# Side-chain swaps in a minibinder against an ArsR-type helix-turn-helix protein

A cysteine, the second of a pair separated by a single valine, was the most distinctive residue of the binding site. It belonged to the target, a bacterial HTH arsR-type domain-containing protein, which was paired with a helical minibinder of 81 residues. All structures and changes in binding described here came from computation, and none was checked by experiment.

Target sequence: MNRDELLVKIFKALGHPIRFKIIKYLLDGPKCVCVLNQDIEFSQSNLSQHLRILKEAGIVESEKVGLNIHYRLADEQVKNLIHIVQNIIENKLKRYEEE

Starting binder sequence: MSKREELSKILEEVLKEQEIELPPEVLEAIIKVIEIYGNLSYDSVKEYYEKSFGGLEGESEKFLEDIQIAFFSLLNRWRNQ

Folding the sequences together gives this model.
Amino acid sequence: MNRDELLVKIFKALGHPIRFKIIKYLLDGPKCVCVLNQDIEFSQSNLSQHLRILKEAGIVESEKVGLNIHYRLADEQVKNLIHIVQNIIENKLKRYEEE
Amino acid sequence: MSKREELSKILEEVLKEQEIELPPEVLEAIIKVIEIYGNLSYDSVKEYYEKSFGGLEGESEKFLEDIQIAFFSLLNRWRNQ
Repeated sequence: MNRDELLVKIFKALGHPIRFKIIKYLLDGPKCVCVLNQDIEFSQSNLSQHLRILKEAGIVESEKVGLNIHYRLADEQVKNLIHIVQNIIENKLKRYEEE
Repeated sequence: MSKREELSKILEEVLKEQEIELPPEVLEAIIKVIEIYGNLSYDSVKEYYEKSFGGLEGESEKFLEDIQIAFFSLLNRWRNQ
């Protein structure tokens, strides 16, 4: 798989409302799947599949902690990417309000 | 509808939506723990979850994750209806 294909895989993995929300939950540290399932939107989606897609793209990592499975961001630079995207959208919304 | 029947119905919905398949004895254990302890604090319920499934630490991540998702999705839905 060439470099561009690897980069595209990351964006495809992030390009879903549920998966983007999962990443936002992980911004402040690792989360137990049990904590993620307290969110009704995750409990009504195929959370296992979404976590697998993020993991296969190398965006998150899992760890067994006793009986529990924890997820965390695989790279701290994912936080920076999310903040950049959020700022882009915030700037667009600001321009709409000023029109 | 009894509490057990209600939990069983919700669990079937969870399994379908999450595309999870689990052995019947695991499903029965999930329902039983929530039936008995599901109204306690989250920390207490989590403690009983760990006691009830404590023999399974050696299982695959997928199997443990599926149990964890099934259990806590059922708990969340049951408490919020």

That cysteine, target Cys34, lay against Lys46 in the binder's third helix and Gln68 and Phe72 in its fourth. These two helices supplied most of the starting interface. Every swap was made in the binder, and each variant was built on and compared with the current lead, initially the starting design.

## p.Glu19Asn/p.Phe53Tyr

Binder Glu19, in a loop, grazed target Asn46, while Phe53 in the third helix rested on target Leu67. Once p.Glu19Asn/p.Phe53Tyr was introduced, the binder was predicted to bind the target far more loosely. The variant could not be placed reliably on the target, so its contacts were unknown, and this pair alone could not show which swap was responsible. Neither was kept.

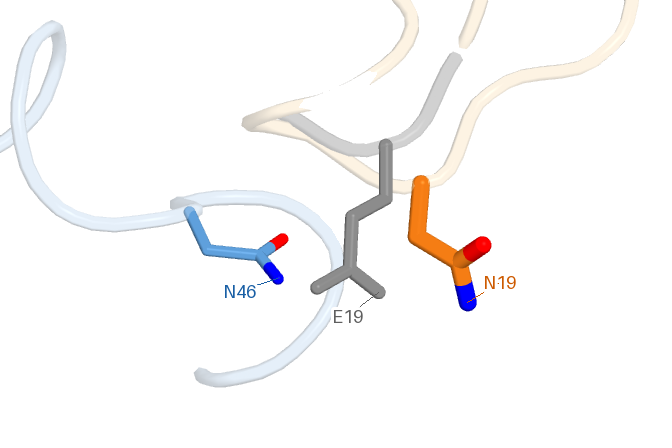
The p.Glu19Asn swap beside target Asn46, with the old side chain in gray, the new one in orange and the target in blue. Throughout, dashed lines are the polar contacts of just the one model drawn; the description keeps to bonds found in a majority of the models.

## p.Glu50Ser/p.Glu65Arg

Glu50, in the binder's third helix, touched target Leu67 and hydrogen-bonded to Asn68. Glu65, in the fourth, lay against target Ile69 and Tyr71 and hydrogen-bonded to the latter. With p.Glu50Ser/p.Glu65Arg, the complex was expected to form much less readily, and no dependable arrangement emerged. Serine may have been too short to replace one glutamate, and arginine reversed the charge of the other, but their effects could not be separated. The starting design remained the current lead.

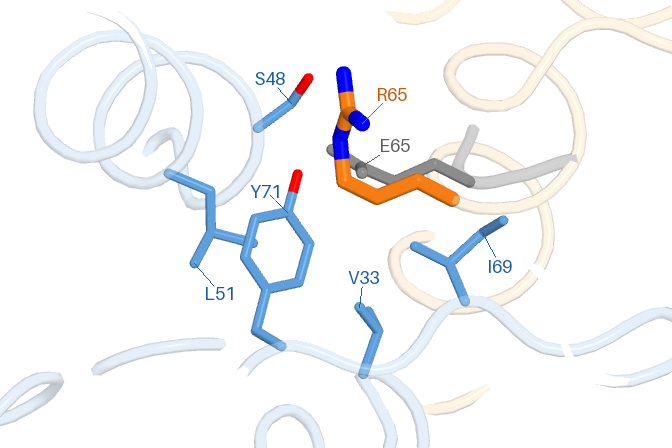
The p.Glu65Arg swap, laid onto the earlier design's pose, among target Val33, Ser48, Leu51, Ile69 and Tyr71.

## p.Tyr42Phe

Tyr42, in the binder's third helix, leaned on target Gln38. Carrying p.Tyr42Phe, the design was predicted to be a stronger binder than the current lead. The ring kept Gln38 and now also met target Cys34. Removing the hydroxyl probably let it settle against the fairly nonpolar, sulfur-bearing side chain. Elsewhere, binder Lys62 came close to the like charge of target Arg52. This variant became the current lead.

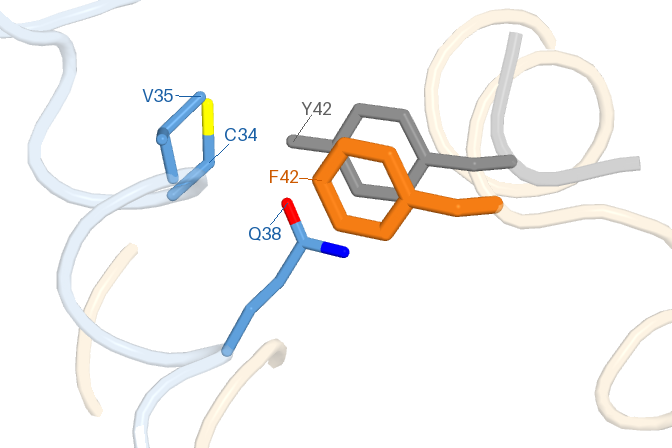
The p.Tyr42Phe swap with target Cys34, Val35 and Gln38.

## p.Phe42Ser/p.Asn80Ile

Binder Phe42 spanned target Cys34 and Gln38, and Asn80, near the end of the fourth helix, only brushed target Ile40. When it came to p.Phe42Ser/p.Asn80Ile, computed binding got worse. Ile80 settled against Ile40, but Ser42 held no lasting contact, and binder Asn76 came away from target Ser43. Losing the ring plausibly outweighed any benefit of the new hydrophobic contact, although neither swap was tested alone. Both were dropped.

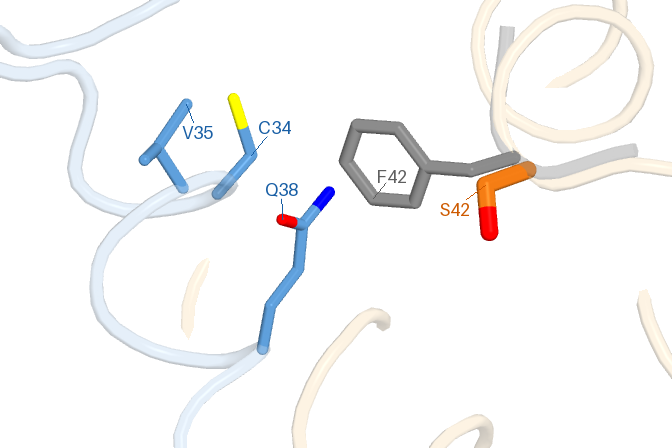
The p.Phe42Ser swap with target Cys34, Val35 and Gln38.

## p.Ala29Leu

Ala29 sat in the binder's second helix without a stable target contact. Once p.Ala29Leu was made, the modelled interaction was preserved at about the level of the current lead. Leucine did not engage the target either, which probably explained the indifference. Binder Lys62 no longer approached target Arg52, with no evident benefit. The swap was not carried forward.

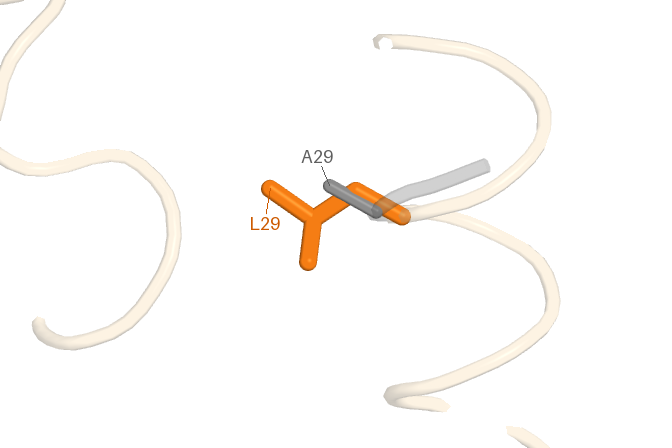
The p.Ala29Leu swap, with no target residue near enough to be drawn.

## p.Phe53Tyr

In the current lead, binder Phe53 made only glancing contact with target Leu67. According to the prediction, the p.Phe53Tyr variant bound far worse than the current lead, and it had no trustworthy placement. The added hydroxyl was thus sufficient for a loss like that seen when it was paired with p.Glu19Asn. So light a contact did not explain the result, though the ring may have occupied a nonpolar space that helped shape the binder. Phenylalanine stayed.

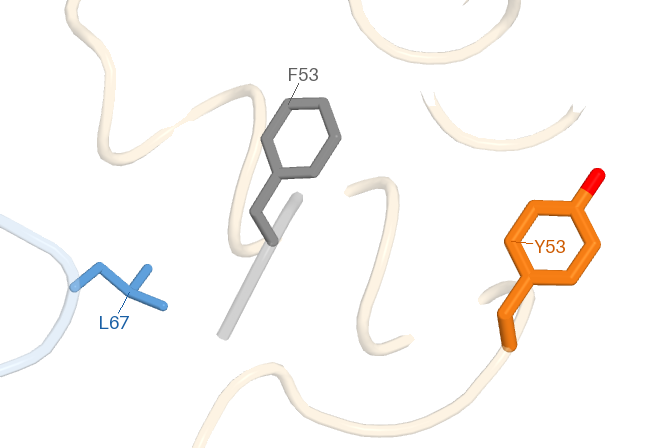
The p.Phe53Tyr swap, laid onto the earlier design's pose, beside target Leu67.

## p.Glu50Ser/p.Glu57Trp

Binder Glu50 engaged target Leu67 and Asn68. Glu57, at the end of the third helix, touched target Gly66 and hydrogen-bonded through its own backbone to target Lys64. With p.Glu50Ser/p.Glu57Trp in place, the binder was predicted to hold the target much more loosely.

Trp57 kept both contacts, whereas Ser50 lost the hydrogen bond and scarcely reached Leu67. Binder Glu61 also came off target Lys64, and binder Asn76 lost a bond to the backbone of target Asn37. Both variants containing Ser50 had fared badly, suggesting that glutamate's reach mattered, but that swap was never isolated. The pair was set aside.

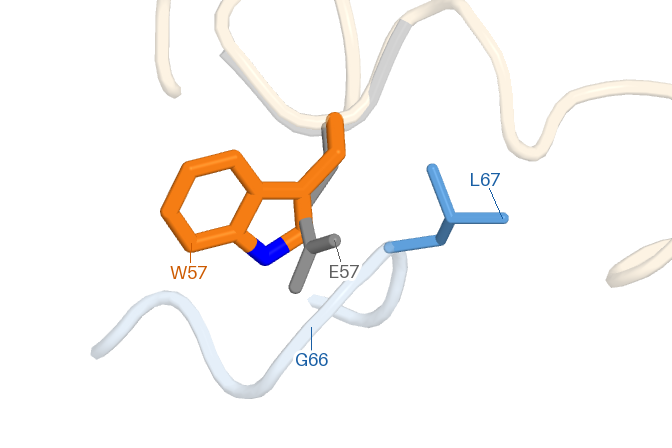
The p.Glu57Trp swap beside target Gly66 and Leu67.

## p.Phe42Arg

The ring of binder Phe42 lay across target Cys34 and Gln38. Upon the p.Phe42Arg swap, the complex was computed to form less readily. Arginine retained Gln38 but missed Cys34, and easing binder Lys62 away from target Arg52 did not compensate. A flexible, charged chain was probably a poorer cover for the cysteine than a flat, nonpolar ring. The current lead was unchanged.

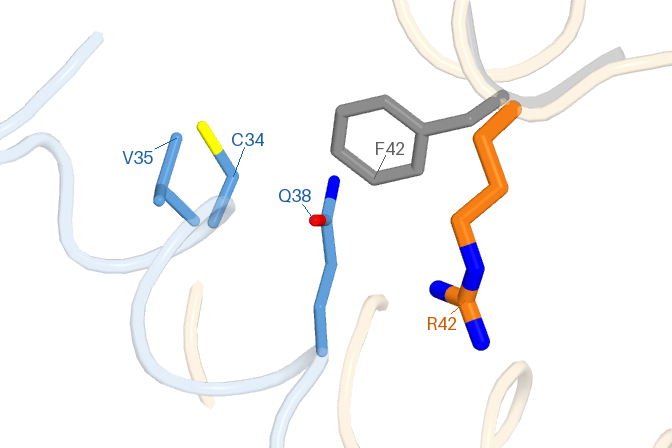
The p.Phe42Arg swap with target Cys34, Val35 and Gln38.

## p.Phe53Ser

Binder Phe53 sat just within reach of target Leu67. Carrying p.Phe53Ser, the design was expected to be a far weaker binder than the current lead. No convincing bound structure was obtained, and the swap was discarded. Small serine and large tyrosine had both failed here, so the position seemed to need a bulky and wholly nonpolar side chain, perhaps to support the binder's own fold.

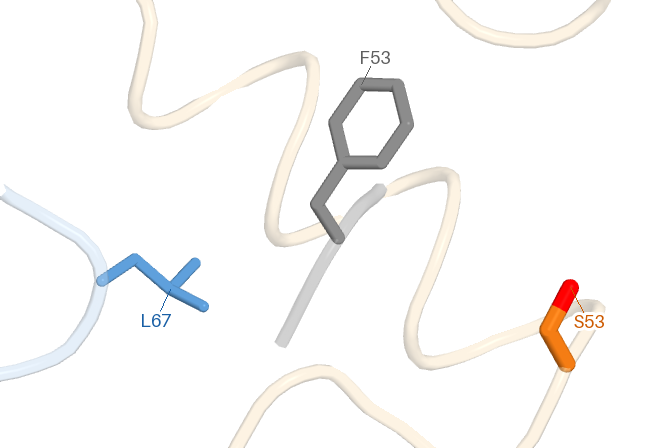
The p.Phe53Ser swap, laid onto the earlier design's pose, beside target Leu67.

## p.Lys46Glu

Lys46, one turn along the binder's third helix from Phe42, rested against target Cys34. In the case of p.Lys46Glu, predicted binding got worse. Glutamate hardly reached the cysteine. It offered a shorter hydrocarbon stretch than lysine and reversed the charge, and either change might have accounted for the loss. Lysine was retained.

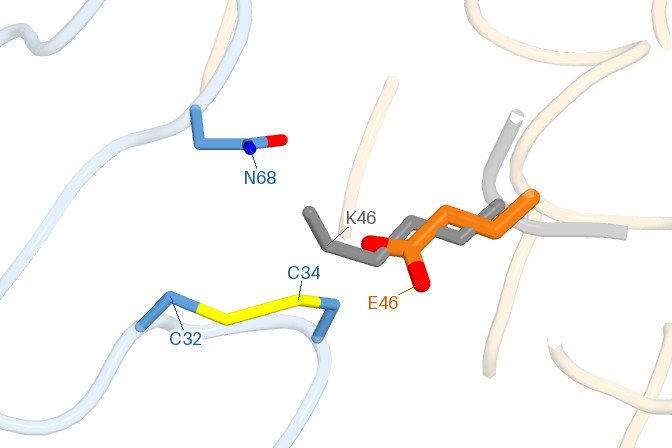
The p.Lys46Glu swap with target Cys32, Cys34 and Asn68.

## p.Gln18Asn/p.Gly54Ala

Gln18, in the binder's first helix, touched target Asn46 and hydrogen-bonded to the backbone of Ser45, Leu47 and Ser48. Gly54, in the third helix, skimmed target Leu67. Once p.Gln18Asn/p.Gly54Ala was made, the modelled interaction was greatly strengthened.

Asn18 gave up the Ser45 bond, kept the other two and nestled against both Asn46 and Ser48, while Ala54 still only skimmed Leu67. Binder Leu64 gained contact with target Leu67, binder Ser73 met target Ser43, and binder Asn76 bonded to the backbone of target Gln38. Binder Gln68 left target Cys34, and binder Lys62 moved away from target Arg52.

The shorter amide may have allowed a closer fit, and alanine, which favors a helix more than glycine does, may have steadied the third helix. Neither swap could be credited alone, and both entered the current lead.

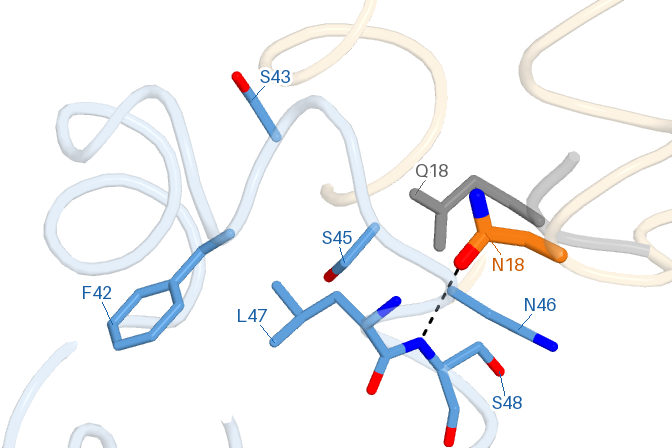
The p.Gln18Asn swap among the target's Phe42, Ser43, Ser45, Asn46, Leu47 and Ser48.

## p.Phe42Met/p.Glu61Ser

Binder Phe42 covered target Cys34 and Gln38. Glu61, early in the fourth helix, formed a salt bridge with target Lys55, hydrogen-bonded to Ser62 and touched Ile69. According to the prediction, the p.Phe42Met/p.Glu61Ser variant bound worse than the current lead. Met42 kept only Gln38, and Ser61 merely grazed target Lys64 and Ile69. Losing the cysteine contact, the polar bonds or both probably outweighed a new hydrogen bond between binder Gln68 and target Asn68. Neither swap was kept.

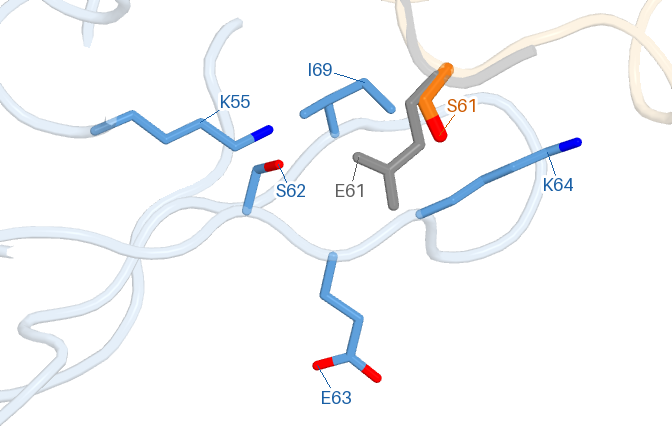
The p.Glu61Ser swap among target Lys55, Ser62, Glu63, Lys64 and Ile69.

## p.Glu57Ser

Binder Glu57 lay against target Gly66, with its backbone bonded to target Lys64. Once p.Glu57Ser was introduced, the binder was predicted to bind about as before. Serine lost Gly66 but preserved the backbone bond, and binder Gln68 gained a hydrogen bond to target Asn68. The main chain probably mattered more here than the acidic side chain. The current lead kept Glu57.

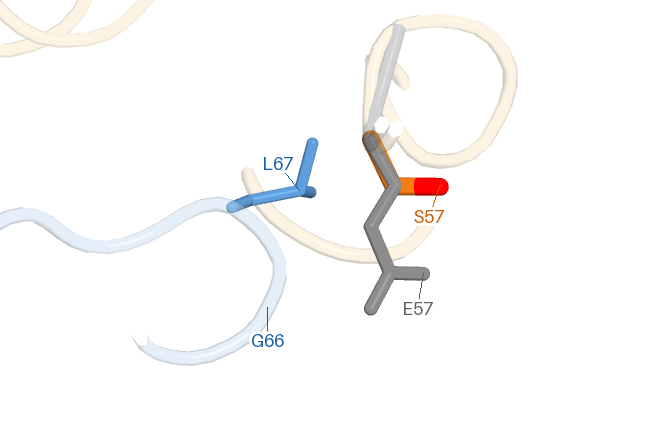
The p.Glu57Ser swap beside target Gly66 and Leu67.

## p.Asp66Val

Asp66, in the binder's fourth helix, had only a marginal contact with target Ser48. Upon the p.Asp66Val swap, the complex was expected to form far less readily. Valine's contact was equally marginal, so the local picture offered no explanation. Farther off, binder Glu50 left target Leu67 and binder Asn76 lost its bond to the target's Gln38 backbone, although binder Gln68 bonded to target Asn68. The branched, nonpolar side chain may have shifted the helix. The swap was rejected.

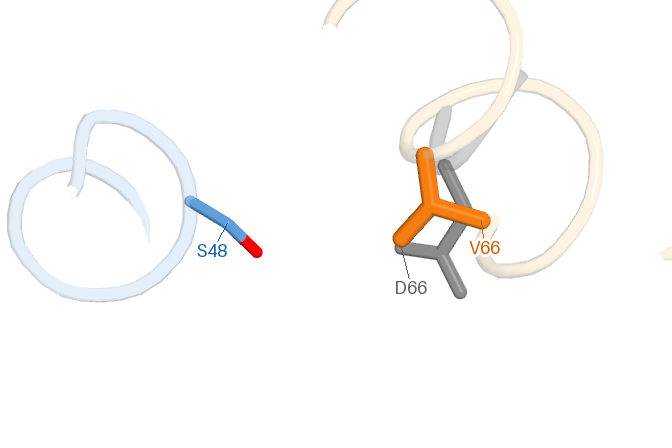
The p.Asp66Val swap beside target Ser48.

## p.Asn76Asp

Asn76, in the binder's fourth helix, sat against target Gln38 and Ser43, hydrogen-bonding to Ser43 and to the backbone of Asn37 and Gln38. Carrying p.Asn76Asp, the design was predicted to be a weaker binder than the current lead. Aspartate touched all three residues and kept the Ser43 bond, but lost both backbone bonds. The likely reason was that an amide can donate hydrogen bonds to backbone carbonyls, whereas a carboxylate of similar shape cannot. Asparagine stayed.

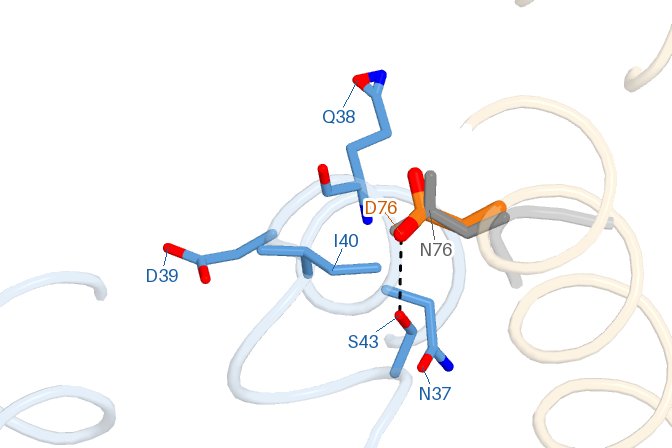
The p.Asn76Asp swap among target Asn37, Gln38, Asp39, Ile40 and Ser43.

## p.Lys46His

Binder Lys46 still leaned on target Cys34. When it came to p.Lys46His, computed binding stayed roughly where it was. Histidine maintained that contact and added a hydrogen bond to target Asn68. Set beside the glutamate result, this suggested that lysine was replaceable by a nonacidic side chain that still reached the cysteine. The swap was not taken forward.

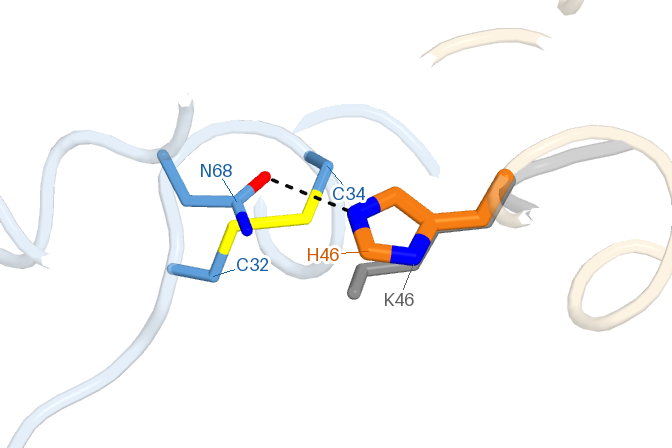
The p.Lys46His swap with target Cys32, Cys34 and Asn68.

## p.Ile36Lys

Ile36, in the binder's second helix, had no persistent partner on the target. Once p.Ile36Lys was made, the predicted interaction remained much as in the current lead. Lysine found no partner either, so its charge presumably lay too far from the interface to matter. Isoleucine was retained.

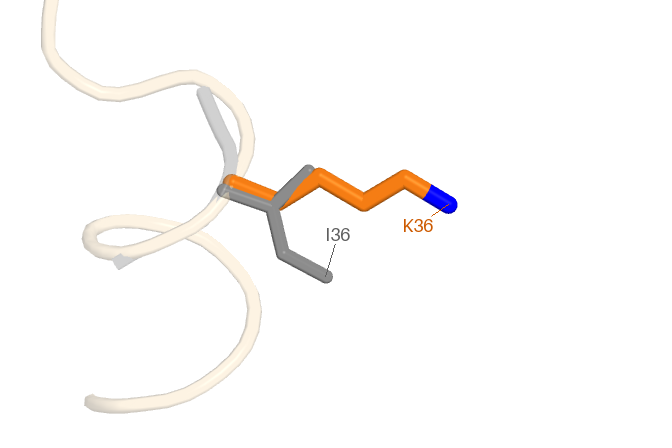
The p.Ile36Lys swap, with no target residue close enough to appear.

## p.Arg77Leu

Arg77, late in the binder's fourth helix, lay along target Ser43 and Gln44 and hydrogen-bonded to the Ser43 backbone. According to the prediction, the p.Arg77Leu variant bound about as well as the current lead. Leucine still touched Ser43 but lost the bond and the Gln44 contact. Meanwhile, binder Glu17 gained contact with target Ser45 and a bond to the Asn46 backbone. Either those gains compensated or arginine's extra contacts had contributed little. The swap was not adopted.

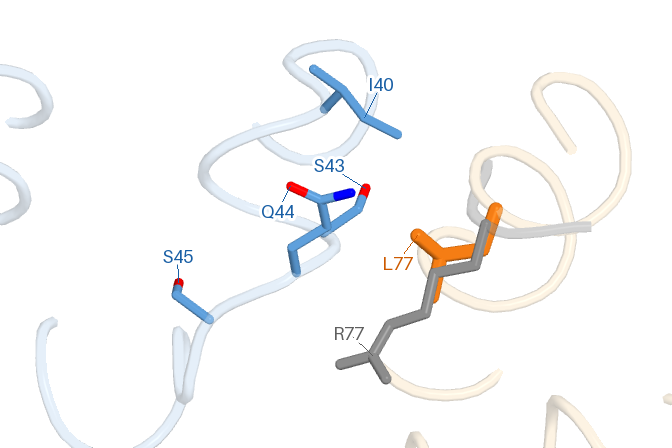
The p.Arg77Leu swap among target Ile40, Ser43, Gln44 and Ser45.

## The p.Gln18Asn/p.Tyr42Phe/p.Gly54Ala design

The best design overall carried p.Gln18Asn/p.Tyr42Phe/p.Gly54Ala. It was predicted to bind far better than the starting design, and its interface was modelled with confidence.

Final binder sequence: MSKREELSKILEEVLKENEIELPPEVLEAIIKVIEIYGNLSFDSVKEYYEKSFAGLEGESEKFLEDIQIAFFSLLNRWRNQ

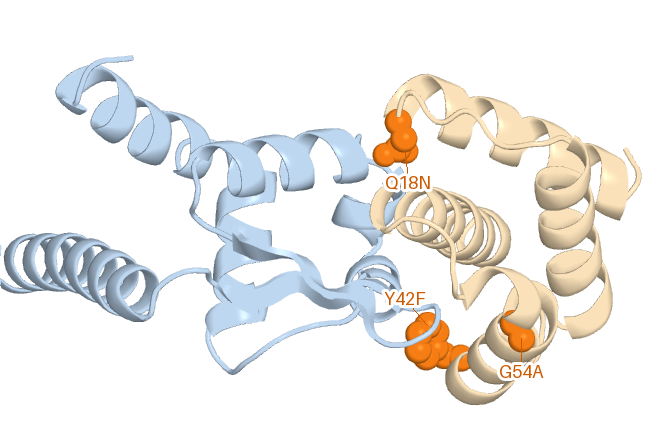
The whole final complex, with the target in pale blue, the binder in pale orange and the side chains that differ from the start as orange spheres.

## What the predictions favored for this target

The predictions favored covering target Cys34. At binder position 42, phenylalanine was the only residue tried that reached both Cys34 and Gln38, and at position 46, lysine or histidine served better than glutamate. Where the target offered its backbone, they favored short amides on the binder: Asn76 against target Asn37 and Gln38, and Asn18, tested only together with Ala54, against target Leu47 and Ser48.

Glutamates at binder positions 50, 61 and 65 reached target Asn68, Lys55 and Tyr71, respectively, and appeared worth keeping, though the evidence came from paired swaps. Binder Leu64, Gln68, Ile69 and Phe72 lined the middle of the modelled interface but were never varied. Positions 29, 36, 57 and 77 each tolerated a single swap without a predicted gain.

The changes to avoid were an acid at binder position 46 or 76, loss of the nonpolar ring at 42, tyrosine or serine at 53, and valine at 66. Phe53 and Asp66 hardly met the target, yet replacing either brought a large predicted loss, so a light contact did not mean that a position was free to change.